# Reviewing a helical minibinder against bacterial archease

The surface this binder covers on the bacterial protein archease centers on one helix, where exposed hydrophobic side chains alternate with acidic ones. A short loop leads into the helix, and a neighboring strand and loop add positive charge along its flank.

Target sequence: MATARPRYEPLEHTAEAGIIARGATLAEAFANAAEGMYALQLELDGIEEREEREVALEGESPEALLIDWLLELIFLTDTEGLVFRRFLVEELSETRLRARAWGERFDPERHQAHNVGVKAVTRHLLEIGREDGGYRVQVLFDI

Starting binder, 63 residues: PSEALRELMYPIHREMLEINRALFRAEKRDGDDDDDDELDELADELLELMHQFMQVKREYRAQ

The binder's first helix runs along the target's Ile67, Asp68, Leu71, Glu72, Phe75 and Thr79. Its far end meets the target's Glu60 on one side and Arg123 and Leu126 on the other, while its second helix reaches the target's Phe75, Asp78 and Lys119.

All structures and binding effects here are model predictions, and none is an experimental finding. Each mutant is made from the reference, meaning the best design so far, and compared with it. Edited residues always belong to the binder.

## The two ends of the interface

With Leu5 changed to Ser, the mutant ranks worse than the starting design. Leu5, early in the first helix, only grazes the target's Asp78 and Thr79, yet the serine version cannot be placed reliably on the target. So light a contact explains little. Serine's weaker tendency to form a helix may contribute.

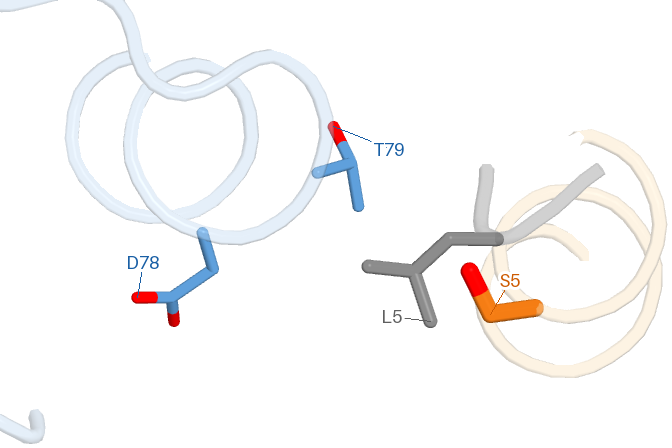
Leu5 to Ser near the target's Asp78 and Thr79, with the old side chain in gray, the new one in orange and target residues in blue. In every panel, a dashed line is a polar contact in that particular model; the text goes by what most predictions agree on, which may be fewer bonds.

Lys28 to Val together with Lys57 to Arg also ranks worse. Lys28 lightly brushes the target's Glu60 and Ser61, while Lys57, on the second helix, lies against the target's Asp78 and forms a salt bridge with it. Valine removes a positive charge near an acidic loop, and arginine keeps its charge in a different shape. The mutant's placement is uncertain, and either edit could be responsible.

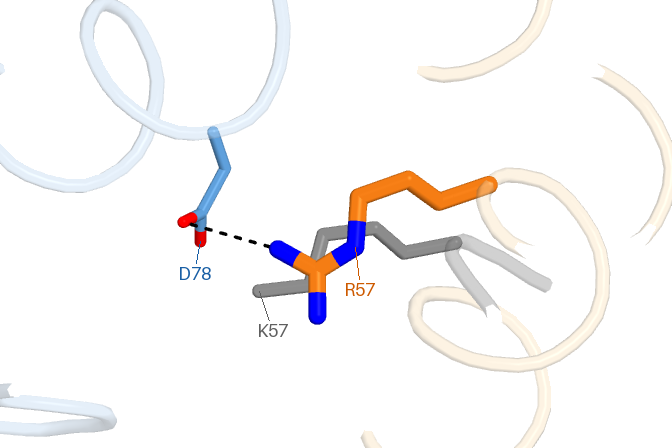
Lys57 to Arg beside the target's Asp78.

## Around the target's Glu60 loop and Ala64

Arg21 to Gln ranks far better and becomes the reference. From the first helix, the arginine forms a salt bridge with the target's Asp68 and a hydrogen bond to the backbone of its Glu58. Glutamine holds on to Asp68 through a hydrogen bond, settles against the target's Gly59 and Glu60, and bonds to the Glu60 backbone. The shorter, neutral amide appears to fit this loop more closely, and that seems to outweigh the lost charge pair.

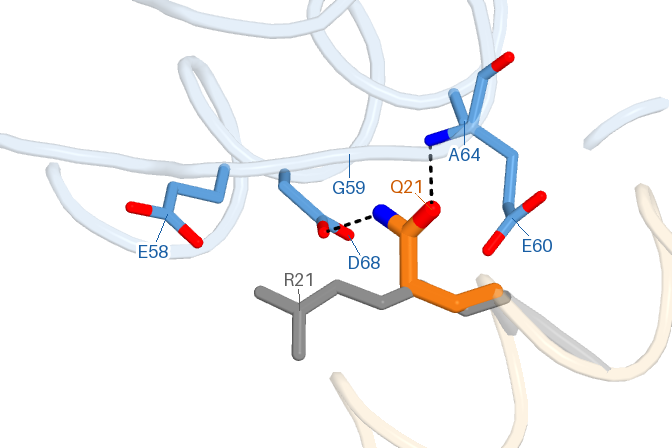
Arg21 to Gln among the target's Glu58, Gly59, Glu60, Ala64 and Asp68.

One helical turn along, Phe24 to Tyr ranks worse. The phenylalanine nestles among the target's Glu63, Ala64, Ile67, Arg123 and Leu126, whereas tyrosine keeps only the Ala64 contact. The added hydroxyl probably prevents the ring from seating in the same way, and no new interaction makes up for it.

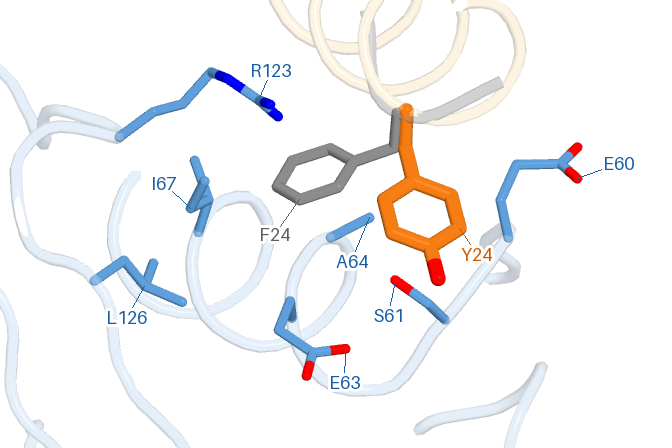
Phe24 to Tyr with the target's Glu60, Ser61, Glu63, Ala64, Ile67, Arg123 and Leu126.

## From the target's Leu71 to Glu80

The mutant combining Ser2 to Glu and His13 to Asp ranks far worse. Ser2, in the binder's opening loop, skims the target's Thr79, Glu80 and Arg105. His13 is more central, resting against the target's Leu71 and Phe75 and both touching and hydrogen bonding to its Glu72. No dependable complex emerges for the mutant. Replacing that ring with a carboxylate beside Glu72 is a plausible cause, but Glu2 also brings negative charge near an acidic residue, and the two effects are not separated.

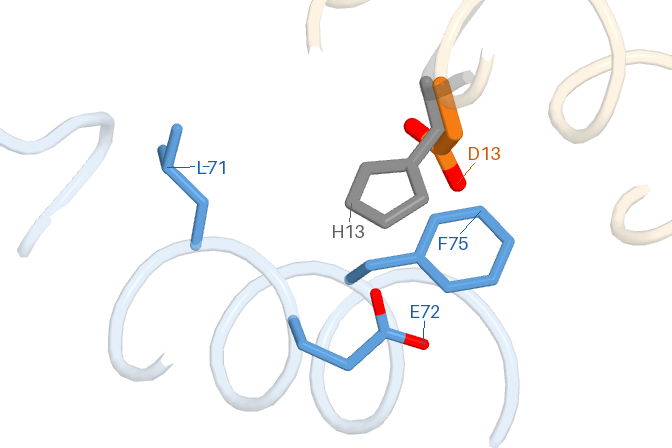
His13 to Asp, laid onto the earlier design's pose, with the target's Leu71, Glu72 and Phe75.

Arg6 to Lys leaves the ranking about the same. In the reference, Arg6 leans on the target's Phe75. Lysine keeps that contact, also reaches the target's Thr79 and Glu80, and forms a salt bridge with Glu80. Either long, basic side chain seems to serve here, and the added contacts bring no clear predicted benefit. Arg6 stays.

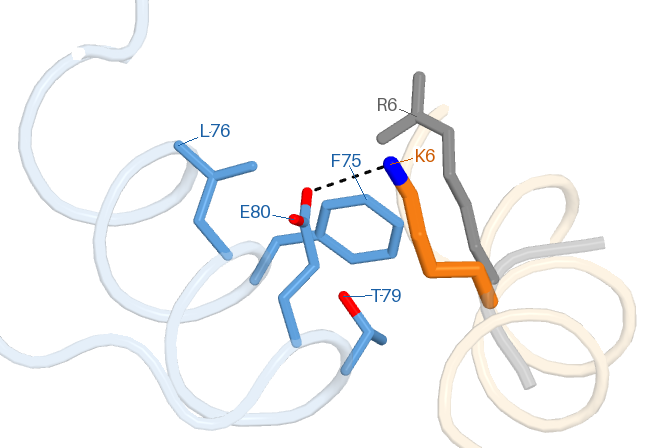
Arg6 to Lys near the target's Phe75, Leu76, Thr79 and Glu80.

## The target's Arg123 flank

Pairing Phe24 to Tyr with Glu27 to Asn gives a mutant that ranks far worse. In the reference, Phe24 sits between the target's helix and its Arg123 loop, and Glu27 forms a salt bridge with that arginine. The mutant has no well-defined position on the target. Since Tyr24 alone costs less, the shorter, uncharged Asn27 appears to add to the damage, perhaps because both edits loosen the hold on Arg123.

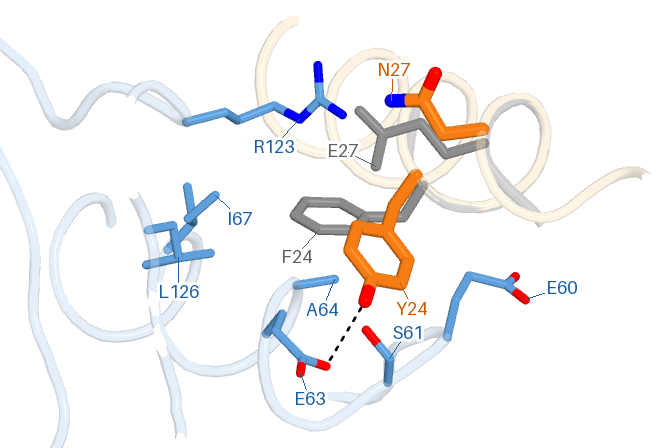
Phe24 to Tyr and Glu27 to Asn with the target's Glu60, Ser61, Glu63, Ala64, Ile67, Arg123 and Leu126.

## Along the binder's first helix

Ser2 to Met with Met9 to Tyr ranks far worse as well. Ser2 has only glancing contact with the target, while Met9 lies against the target's Thr79. Both replacements are bulkier, and the model cannot settle on an arrangement for the complex. A rigid ring may fit poorly where flexible methionine sits, although Met2 could equally be involved.

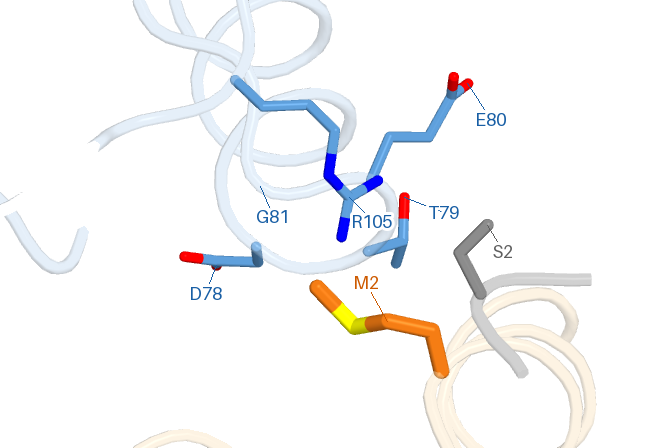
Ser2 to Met near the target's Asp78, Thr79, Glu80, Gly81 and Arg105.

A mutant carrying Leu17 to Val and Leu23 to Met ranks worse. Leu17 fits against the target's Asp68 and Leu71, but the shorter valine only brushes Asp68. Met23 touches the target's Arg123 just as leucine does, and the binder's Gln21 gains a hydrogen bond to the backbone of the target's Glu58. The contacts point toward lost reach at position 17, though this pair alone cannot establish that.

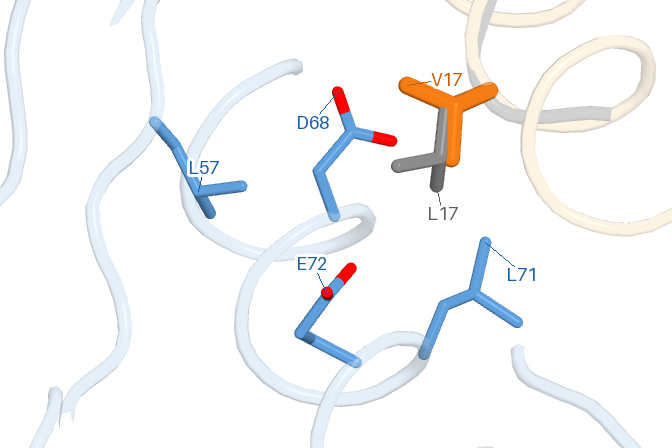
Leu17 to Val with the target's Leu57, Asp68, Leu71 and Glu72.

When Met9 to Trp accompanies Tyr10 to Met, the mutant ranks far worse. In the reference, Met9 covers the target's Thr79 and Tyr10 meets its Phe75. The edits put a large ring at the first site and remove one from the second, and the resulting pose is too uncertain to interpret. Crowding near Thr79 and loss of the aromatic pairing are both possible explanations.

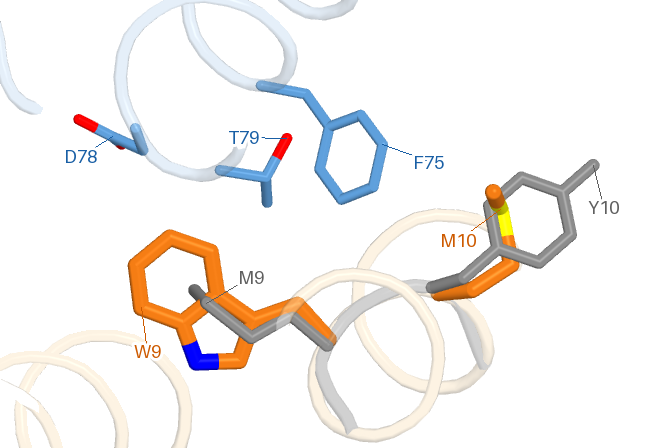
Met9 to Trp and Tyr10 to Met beside the target's Phe75, Asp78 and Thr79.

Phe24 to Asp ranks about level with the reference. Aspartate loses the ring's contacts with the target's Ile67 and Leu126 and sits close to the like charge of its Glu63. However, it still touches the target's Ala64 and Arg123, forms a salt bridge with Arg123 and hydrogen bonds to Ser61.

The binder's neighboring residues adjust too. Glu27 now leans on the target's Arg123, and Lys28 trades a hydrogen bond to the Glu60 backbone for a salt bridge with Glu63, while Gln21 no longer lies snugly against Gly59 and Glu60. The polar gains seem to offset the lost packing, a compensation that Tyr24 lacks. Phe24 is retained.

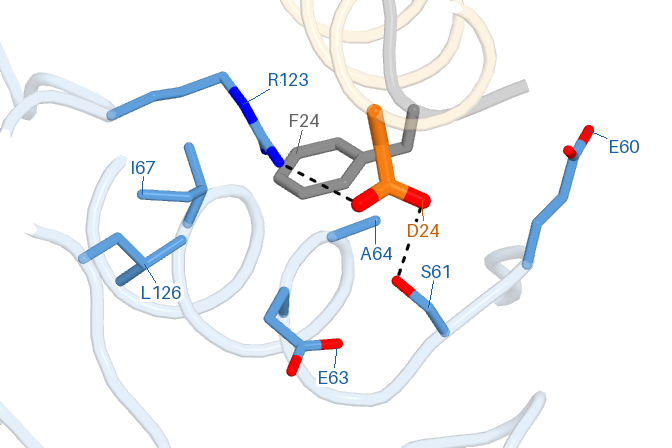
Phe24 to Asp with the target's Glu60, Ser61, Glu63, Ala64, Ile67, Arg123 and Leu126.

## The second helix and the target's Lys119 and Arg123

Leu49 to Ala combined with Met54 to Gln ranks far better, and both edits enter the reference. Position 49 has no lasting contact with the target as either residue, and position 54 lies against the target's Lys119 before and after. The contacts therefore do not explain the gain. A polar amide may suit the lysine's surroundings, or alanine may alter how the binder's helices sit together, but neither edit can be credited alone.

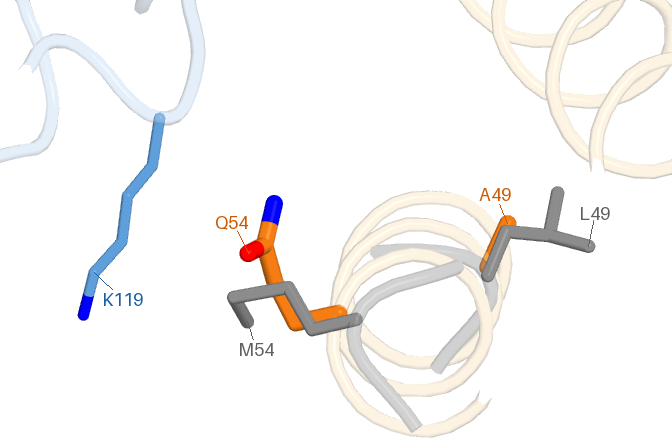
Met54 to Gln and Leu49 to Ala, with the target's Lys119.

On this new reference, Leu23 to Met alone makes no real difference to the ranking and is not kept. Both side chains rest against the target's Arg123, which suggests that either can supply the nonpolar surface needed at this edge.

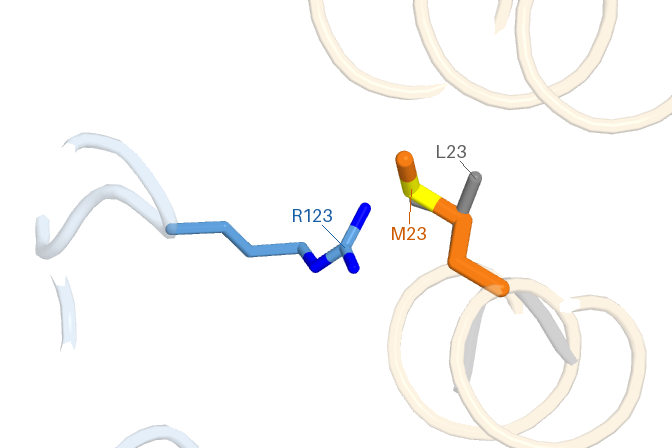
Leu23 to Met beside the target's Arg123.

Tyr60 to Phe ranks about the same, so the tyrosine remains. This position, near the end of the second helix, makes no sustained contact with the target in either form. Its hydroxyl appears to matter little to predicted binding.

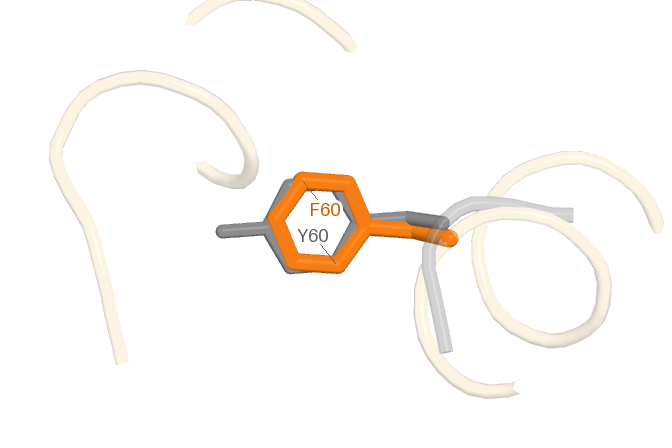
Tyr60 to Phe, with no target residue close enough to draw.

The ranking is also essentially unchanged by Glu45 to Arg, which is not adopted. Neither side chain engages the target from this part of the second helix. Although the covered surface is largely acidic, a charge reversal away from it offers no evident advantage.

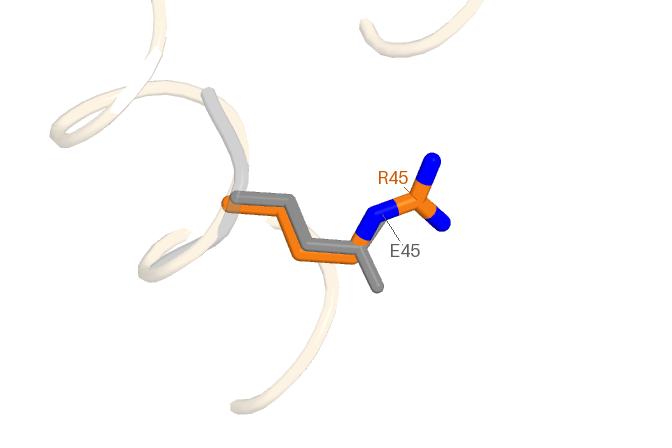
Glu45 to Arg, with no target residue near enough to show.

## Across the target's helix and its flank

Met9 to Glu with Glu27 to Leu ranks far worse. The edits replace the nonpolar side chain over the target's Thr79 with an acid, and remove the carboxylate that pairs with its Arg123. The model finds no convincing placement for this mutant. Both changes are chemically unpromising, one adding negative charge near an acidic stretch and the other giving up a salt bridge, but their shares of the loss are unknown.

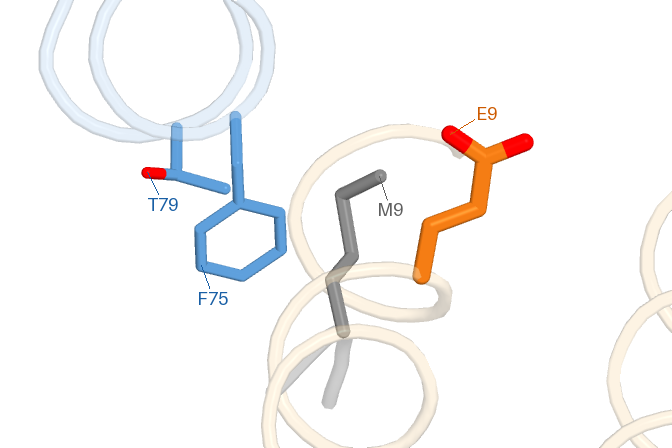
Met9 to Glu near the target's Phe75 and Thr79.

Made on its own, Leu17 to Val ranks worse. Leucine's close contacts with the target's Asp68 and Leu71 fade to light touches. The binder's Asn20 also loses its contact with the target's Ile67 and its hydrogen bond to Asp68. A short, beta-branched residue thus seems to unsettle the next helical turn as well as its own site. Because Met23 alone changes little, valine is the likely cause of the earlier paired mutant's decline.

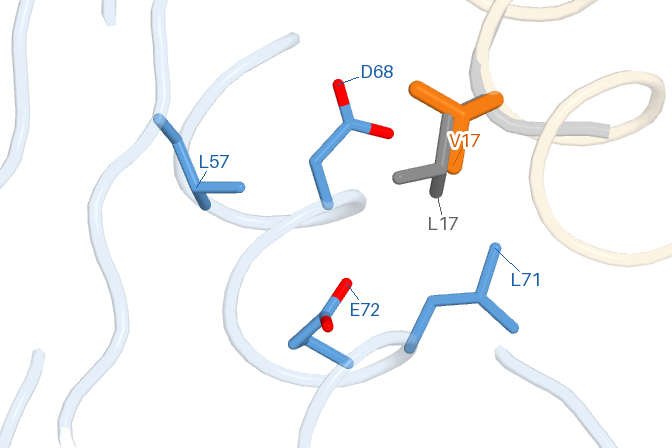
Leu17 to Val among the target's Leu57, Asp68, Leu71 and Glu72.

Phe53 to Tyr ranks better and is carried forward as the reference. The phenylalanine, on the second helix, lies against the target's Phe75 and Asp78. Tyrosine preserves both contacts and adds a hydrogen bond to Asp78. The same substitution is costly at position 24, and the likely difference is that here the hydroxyl finds a partner while the ring keeps its place.

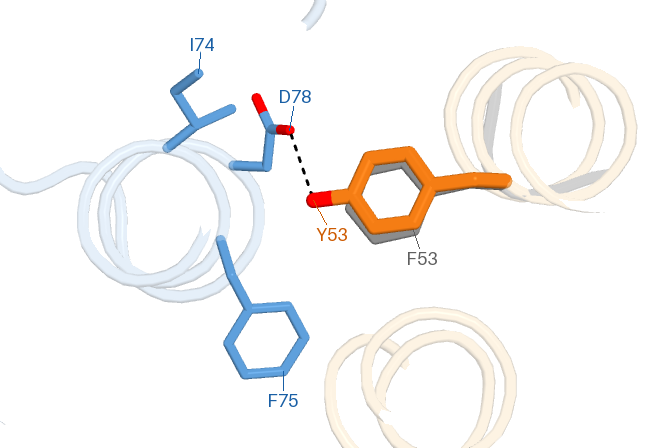
Phe53 to Tyr with the target's Ile74, Phe75 and Asp78.

With Tyr53 in place, Leu23 to Met again ranks about even with the reference. Methionine maintains leucine's contact with the target's Arg123, and the binder's Lys28 comes to rest against the target's Glu60. That extra contact yields no clear gain, so Leu23 stays.

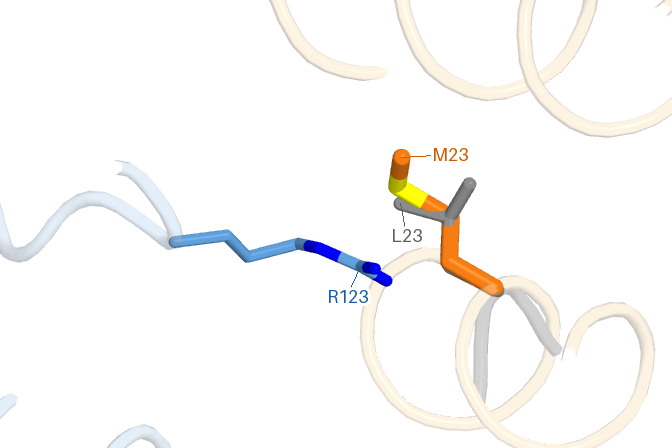
Leu23 to Met next to the target's Arg123.

## The complete interface

The best design carries Arg21 to Gln, Leu49 to Ala, Phe53 to Tyr and Met54 to Gln. It ranks far better than the starting binder, and its interface is predicted with confidence. In this model, Gln54 also hydrogen bonds to the backbone of the target's Lys119.

Final binder sequence: PSEALRELMYPIHREMLEINQALFRAEKRDGDDDDDDELDELADELLEAMHQYQQVKREYRAQ

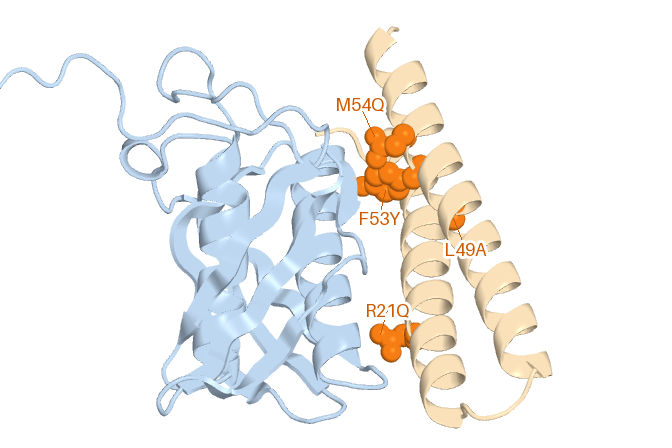
The whole final complex, with the target in pale blue, the binder in pale orange and side chains that differ from the start as orange spheres.

## What this surface asks of a binder

The predictions favor close nonpolar coverage of the target's helix, bordered by well-placed hydrogen bonds. The clearest single-edit evidence supports Gln21 between the target's Glu60 loop and Asp68, Tyr53 reaching from its Phe75 to Asp78, and Leu17 with enough length to meet its Leu71. Binder position 24 accepts either phenylalanine, which packs against the target's Ile67 and Leu126, or aspartate, which pairs with its Arg123. Ala49 and Gln54 are supported only as a pair.

The binder's Met9, Tyr10, His13, Glu27 and Lys57 supply nonpolar cover for the target's Thr79, rings against its Phe75, and charged partners for its Arg123 and Asp78. Keeping them is the cautious choice, although each is altered only alongside another edit. There is more freedom at binder position 6 (arginine or lysine) and position 23 (leucine or methionine), and the edits tried at 45 and 60 have little effect.

The predictions argue against Ser5, Val17 and Tyr24 in the binder and, more tentatively, against large rings at position 9 or acids at 9 and 13. On this target, an added salt bridge does not ensure better predicted binding, and a new polar group looks most useful where it finds a partner without disturbing the surrounding fit.